# Substitutions in a nanobody modelled against the Bkd operon transcriptional regulator

The target was the bacterial Bkd operon transcriptional regulator, or a portion of it. The site comprised a helical segment, a connecting loop and an exposed strand, with a neighbouring loop and helix at its edge. Every structure and binding outcome described here was computed rather than measured.

Target sequence: MAQSPKLDDTDRRILRELRRDGRLSNARLAEQVGLSATPCWNRVRALEESGVIEGYAALLNQKALGLPDTVLIEVTLERHDDDMLYRFGKALAELPEVMEAYLLTGEYDYLIKVAVAGTQGYEEFLRHKLYKLPGLRHSRSTFVLRTLKRETSVEP

Starting nanobody sequence: QVQLVESGGGLVQPGGSLRLSCAASGIIFSEYDAGWYRQAPGKQRELVARSIRGYPPDYADSVKGRFTISRDNDKSTVYLQMNSLKPEDTAVYYCNIMKFDRLSGTMDASWGQGTQVTVSS

Predicted starting complex, target first:
């Protein structure tokens, strides 16, 4: 596997600014990191081309979209062979209510984060989506009372 | 301990009928949802029918009108009546029960060992 390019301090400052505001113009970004426009543009293009910047996306307000509630669901399967884990994980990833899905070490096989419209939406998701999936042995749901911190990208 | 014993599988000609039974023990059966899944060779296990407390039965599109799920709480048994059987219904059929506990937010499920259904001329 080829190694990623080494990042210098200027690259890291660019990444920090874009992490905070991905819609900065090149001129504003350059000003913020102490570069002229052309070197800044070249560095951003290089970070994008190399895959250090994977992309840009809007952060959506769940409440405004009618899905104010977040539920964390731990799931255990009845069998743990590689085929079942792969296929169940794929099925979870295809559910539109699922915002995040993780295959885990430990007692549970998966943790998923789901956006729903109240307790009724939660019950509908369980009944029509999650519990229809083959191979479930156990699940446990926990409603999120409040999101205290949400970061979409690591600190560069 | 929860035990599920499936029966009623076998070899049948196309157009024929079979009735699968799944007897549950070690539980208060009336508190559980129950269902049938199937797995054909080389394919993923798929839902066939579910008996959900307080709701109409839920069926896979491929079996609607041909299969009927029912239950007898006094005998702790769920049934699958399979009519107008086709070769594509050939599979191992698995019984499943599920109980969701609203107080703890947990669901526990159990699966049977499976019973073979083969439809061929």

Numbering is sequential along each chain, not by an antibody scheme. Each round modified the working design, the best one so far, and was compared with it.

## Round 1: Y55M

Predicted affinity for the Y55M variant went down. In CDR2, Y55 had hydrogen-bonded to target E123 and rested against R127. The variant could not be placed reliably, but methionine lacks both the hydroxyl and the ring that served those contacts.

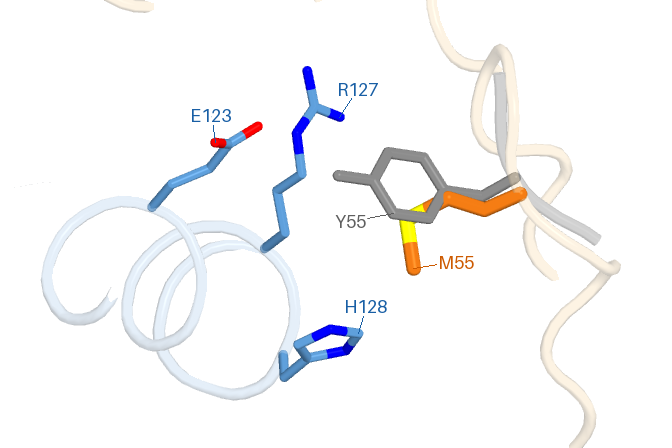
Y55M beside target E123, R127 and H128, with the old side chain gray, the new one orange and target residues blue. Throughout, dashed lines are the polar contacts of just the one model drawn; the text counts only contacts that most of the models share.

## Round 2: F100P+G105D

Modelled binding after F100P+G105D deteriorated sharply, leaving no dependable pose. In CDR3, F100 had covered target Y122, L126 and Y131, while G105 paired with the S141 backbone. Proline offers less hydrophobic surface and restricts the backbone, and aspartate adds charge, so either could have been responsible.

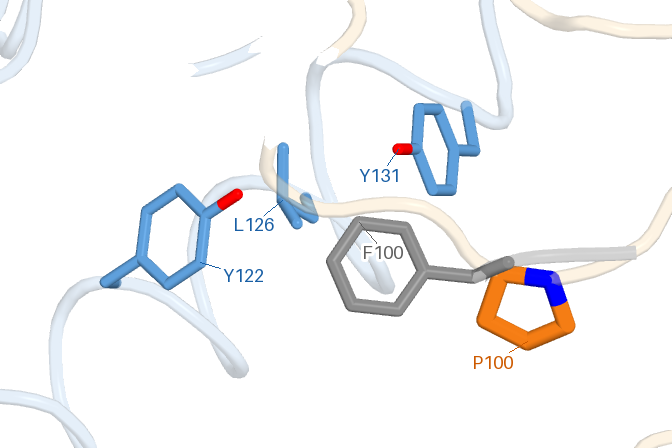
F100P, overlaid on the earlier design's pose, near target Y122, L126 and Y131.

## Round 3: F100L+D108E

With F100L+D108E in place, predicted binding fell steeply, and the binder's position became uncertain. Leucine kept position 100 hydrophobic but smaller, while glutamate lengthened the CDR3 side chain that had hydrogen-bonded to target H138. Their effects could not be separated.

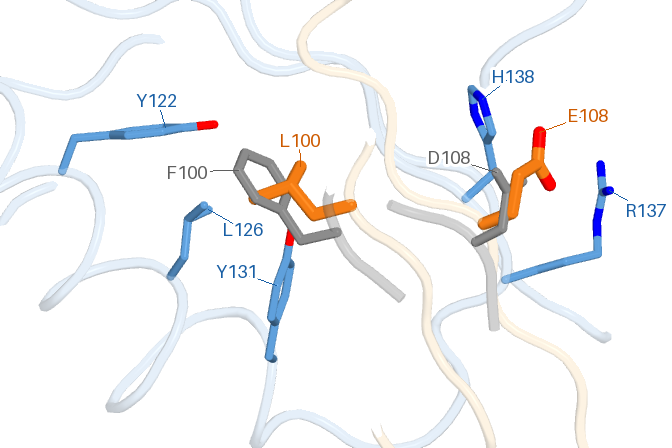
F100L+D108E with target Y122, L126, Y131, R137 and H138.

## Round 4: M107Y+D108H

In terms of predicted binding, M107Y+D108H was a large step backward. The side chain of CDR3 M107 had lain against target Y131, L136 and H138, and its backbone had bonded to H138 and S139. No trustworthy arrangement emerged, but two adjacent rings may have disturbed this fit or the bond from D108 to target H138.

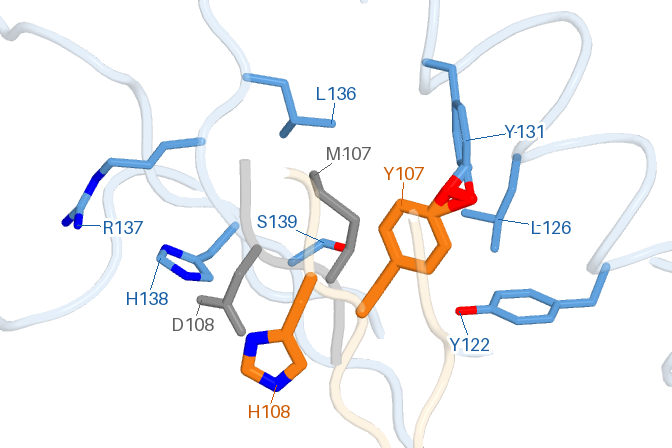
M107Y+D108H near target Y131, L136, H138 and S139.

## Round 5: I52Y+A109Q

The calculations placed I52Y+A109Q far below the working design, without a credible pose. CDR2 I52 had touched target R127, and CDR3 A109 had sat against R137, paired backbone to backbone. Both substitutions added bulk and polarity, and either might have crowded the interface.

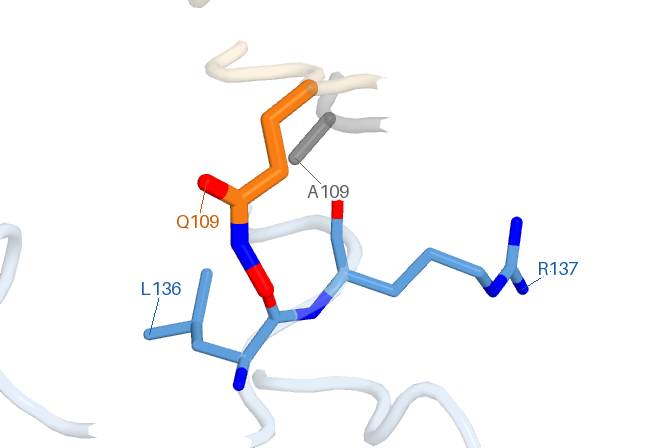
A109Q beside target L136 and R137.

## Round 6: M107H

The modelled interaction of the M107H variant lost much of its strength, and its geometry was unresolved. A rigid, polar ring was probably less suited than flexible methionine to the largely hydrophobic space by target Y131 and L136.

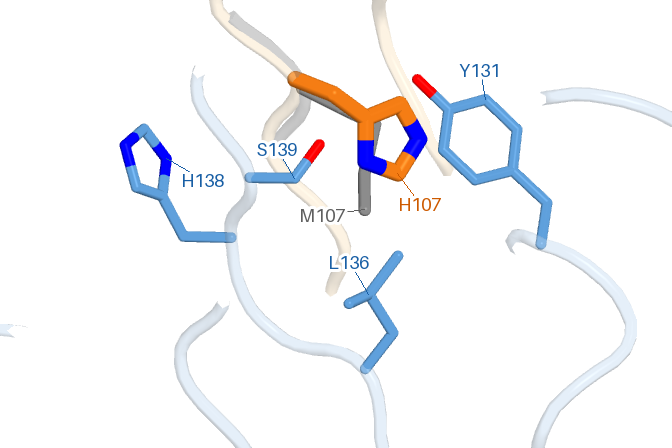
M107H among target Y131, L136, H138 and S139.

## Round 7: D58T

Predicted affinity for the D58T variant dropped. CDR2 D58 had formed a salt bridge with target K132, which short, neutral threonine cannot reproduce. Loss of a polar partner for the lysine was a plausible cause, although the variant's pose was unreliable.

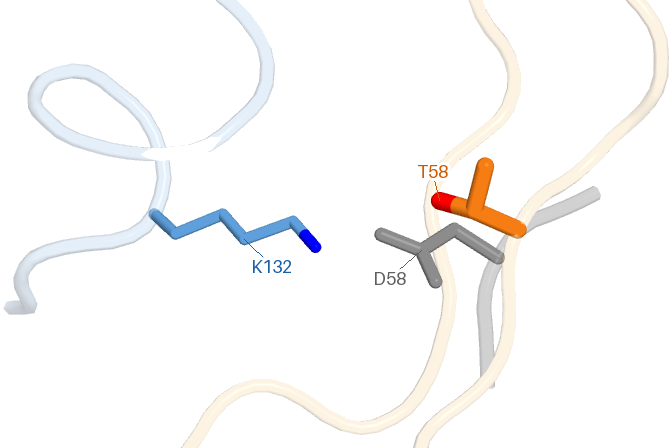
D58T beside target K132.

## Round 8: M98V

Computed binding after M98V deteriorated greatly, with no well-defined complex. CDR3 M98 had reached the ring of target Y131. Valine is shorter and branches near the backbone, so it may have fallen short or altered the base of the loop.

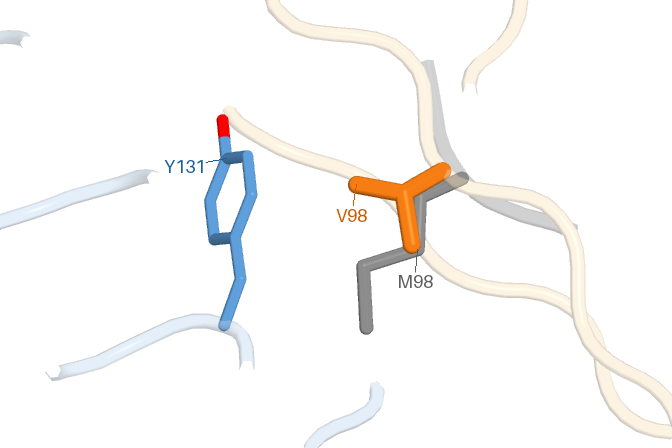
M98V beside target Y131.

## Round 9: T106W

With T106W in place, predicted binding stayed about level, and threonine was retained. Tryptophan lay against the same target residues, H138 and R140, while binder M107 gained contact with S139. This CDR3 position apparently had room for bulk but drew little benefit from it.

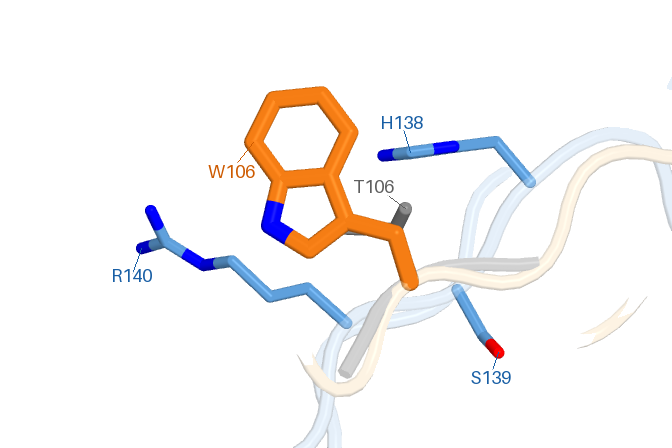
T106W with target H138, S139 and R140.

## Round 10: Y55S+M107F

For expected binding, Y55S+M107F was a major step backward, and no pose could be trusted. Serine shortened the side chain that had reached target E123 and R127, while phenylalanine put another ring at binder position 107. Both positions had already proved sensitive individually.

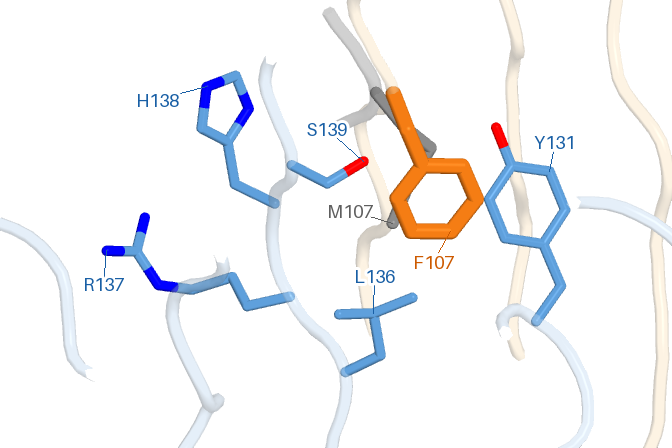
M107F among target Y131, L136, R137, H138 and S139.

## Round 11: M107R+A109V

Prediction put M107R+A109V far below the working design, with its placement in doubt. Arginine brought a long, charged side chain to the space by target Y131 and L136, and valine added branching opposite R137. Either could have disrupted the pairing of CDR3 with the target strand.

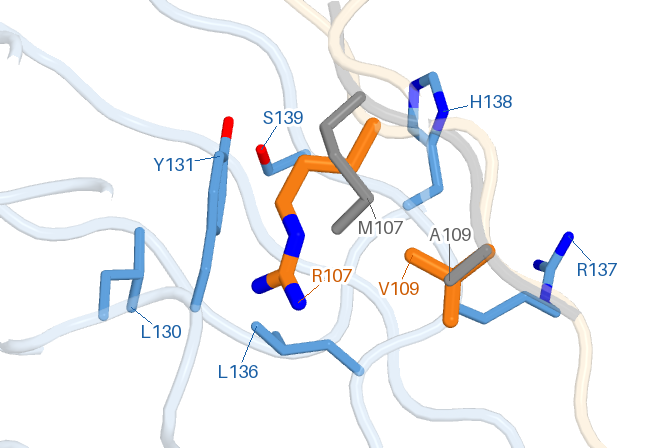
M107R+A109V, overlaid on the earlier design's pose, near target Y131, L136, R137 and H138.

## Round 12: M107A

The predicted interaction of the M107A variant gained strength, and it became the working design. Alanine gave up side-chain contact with target L136 and H138 but still touched Y131. Its backbone kept the bonds to H138 and S139 and added one to Y131, suggesting that a small residue let the loop seat better.

Elsewhere, binder D33 in CDR1 formed a salt bridge with target R127, and the backbone of CDR2 R53 bonded to the same arginine. Binder I52 shifted from R127 to H128, while binder Y55 and F100 lost their packing with R127 and Y131, respectively.

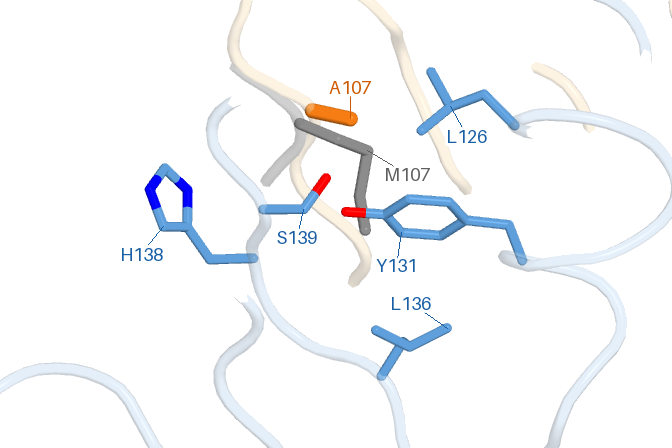
M107A with target L126, Y131, L136, H138 and S139.

## Round 13: I52V+F100L

Predicted affinity for the I52V+F100L variant went up, and both substitutions were carried forward. Valine touched target R127 instead of H128, and leucine kept L126 while exchanging Y122 for E123. CDR3 R102 gained a salt bridge with target E123, and binder Y55 and M98 came against target E124 and R127, respectively.

The smaller side chains may have eased the fit to the helix, though neither was tested alone. F100L had also appeared in round 3, so that decline may have reflected D108E or the M107 background.

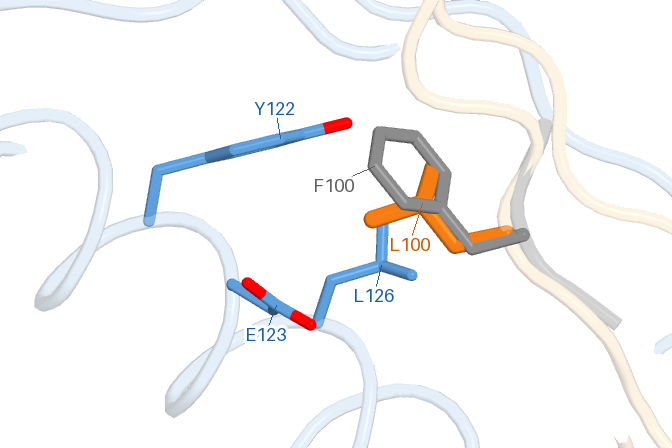
F100L beside target Y122, E123 and L126.

## Round 14: G105F+A107F

Modelled binding after G105F+A107F deteriorated severely, without a reliable pose. Both small residues had bonded to the target strand through their backbones, G105 to S141 and A107 to H138 and S139. Crowding at position 107 would fit earlier rounds, but G105F could not be judged separately.

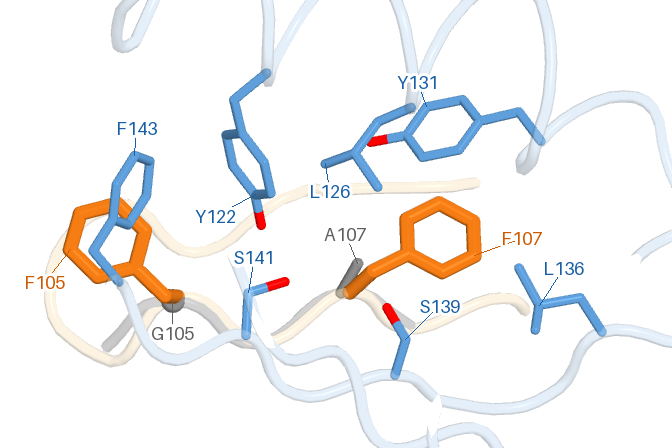
G105F+A107F near target Y122, Y131, S139, S141 and F143.

## Round 15: D58Q

With D58Q in place, computed binding held roughly level, so aspartate stayed. Glutamine lost the salt bridge but lay against target K132 and H128, hydrogen-bonding to the histidine's side chain and backbone. The charge therefore seemed replaceable by a longer polar residue, although threonine had been tested in a different background.

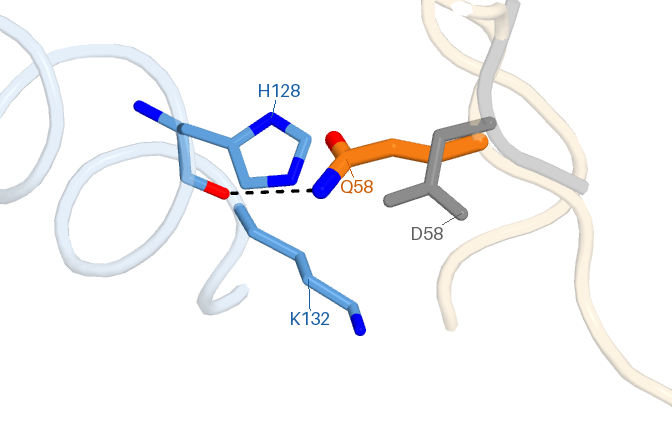
D58Q beside target H128 and K132.

## Round 16: P57T+G105F

In terms of predicted binding, P57T+G105F was an improvement, and it became the working design. Phenylalanine preserved the backbone bond to target S141 and settled against Y122, S141 and F143, an aromatic patch that glycine had left unused. Binder R50 and L100 also gained contact with target Y131 and Y122, respectively.

CDR2 position 57 made no lasting target contact before or after. The new ring was thus the likelier contributor, although an indirect effect of removing proline remained possible. The result also pointed to A107F as the liability in round 14.

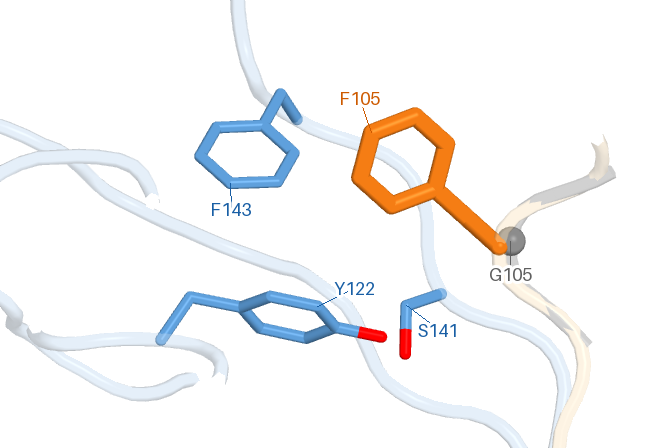
G105F with target Y122, S141 and F143.

## Round 17: R102H+A109Y

The calculations placed R102H+A109Y far below the working design. Histidine only grazed target E123, losing the arginine's salt bridge, though the nearby like-charge pairing with R127 also disappeared. Tyrosine kept alanine's contacts with target Y131 and R137 and added L136 and H138, while binder N96 gained a hydrogen bond to Y131.

However, framework Y37 lost its contacts with target K132, and the binder R53 backbone lost its bond to R127. The missing salt bridge, displacement by the larger ring, or both may have outweighed the additions.

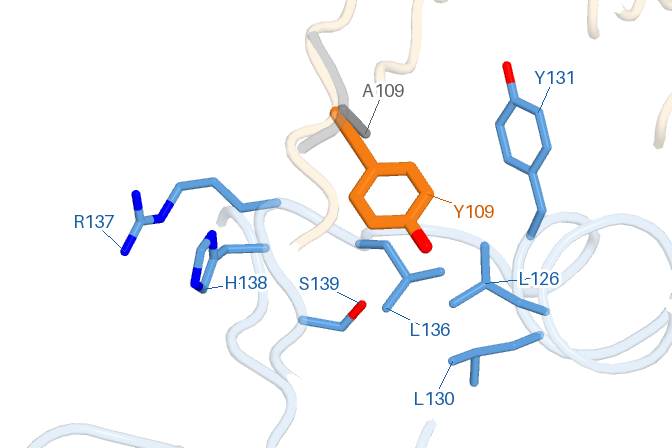
A109Y near target Y131, L136, R137 and H138.

## Final design

The best design came from round 16 and carried I52V+P57T+F100L+G105F+M107A. Its predicted binding was far better than that of the starting nanobody, and its interface was modelled with confidence.

Final sequence: QVQLVESGGGLVQPGGSLRLSCAASGIIFSEYDAGWYRQAPGKQRELVARSVRGYPTDYADSVKGRFTISRDNDKSTVYLQMNSLKPEDTAVYYCNIMKLDRLSFTADASWGQGTQVTVSS

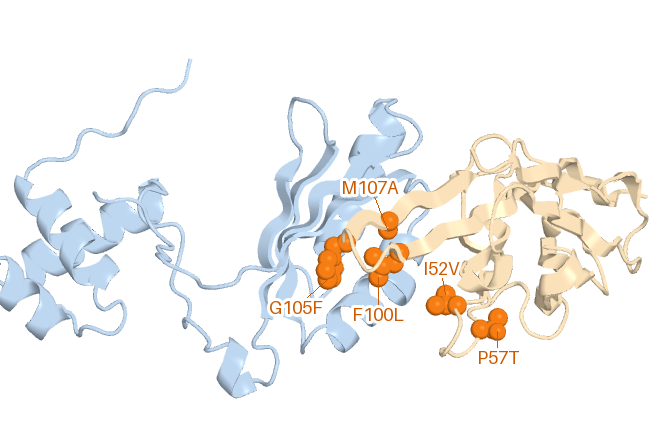
The final complex, with the target pale blue, the binder pale orange and side chains differing from the start as orange spheres.

## What the target asks of a binder

The predictions favored a CDR3 that paired with target R137, S139 and S141 through the backbones of binder residues 109, 107 and 105. Alanine suited 107 and was retained at 109, while phenylalanine at 105 covered target Y122 and F143. Position 106 accepted threonine or tryptophan, and binder D108 bonded to target H138.

Along the target helix, the preferred design used hydrophobic V52, M98 and L100, together with aromatic Y55. Binder D33, D58 and R102 complemented the charges of target R127, K132 and E123, respectively, with glutamine a comparable option at 58. Framework Y37, R45, L47 and W111 covered target K132, the following loop and E78, but were never varied.

The predictions argued against rings or arginine at binder position 107, and against M98V, Y55M and D58T. Enlarging 109 and replacing R102 or D108 also accompanied large predicted losses, though only in paired substitutions.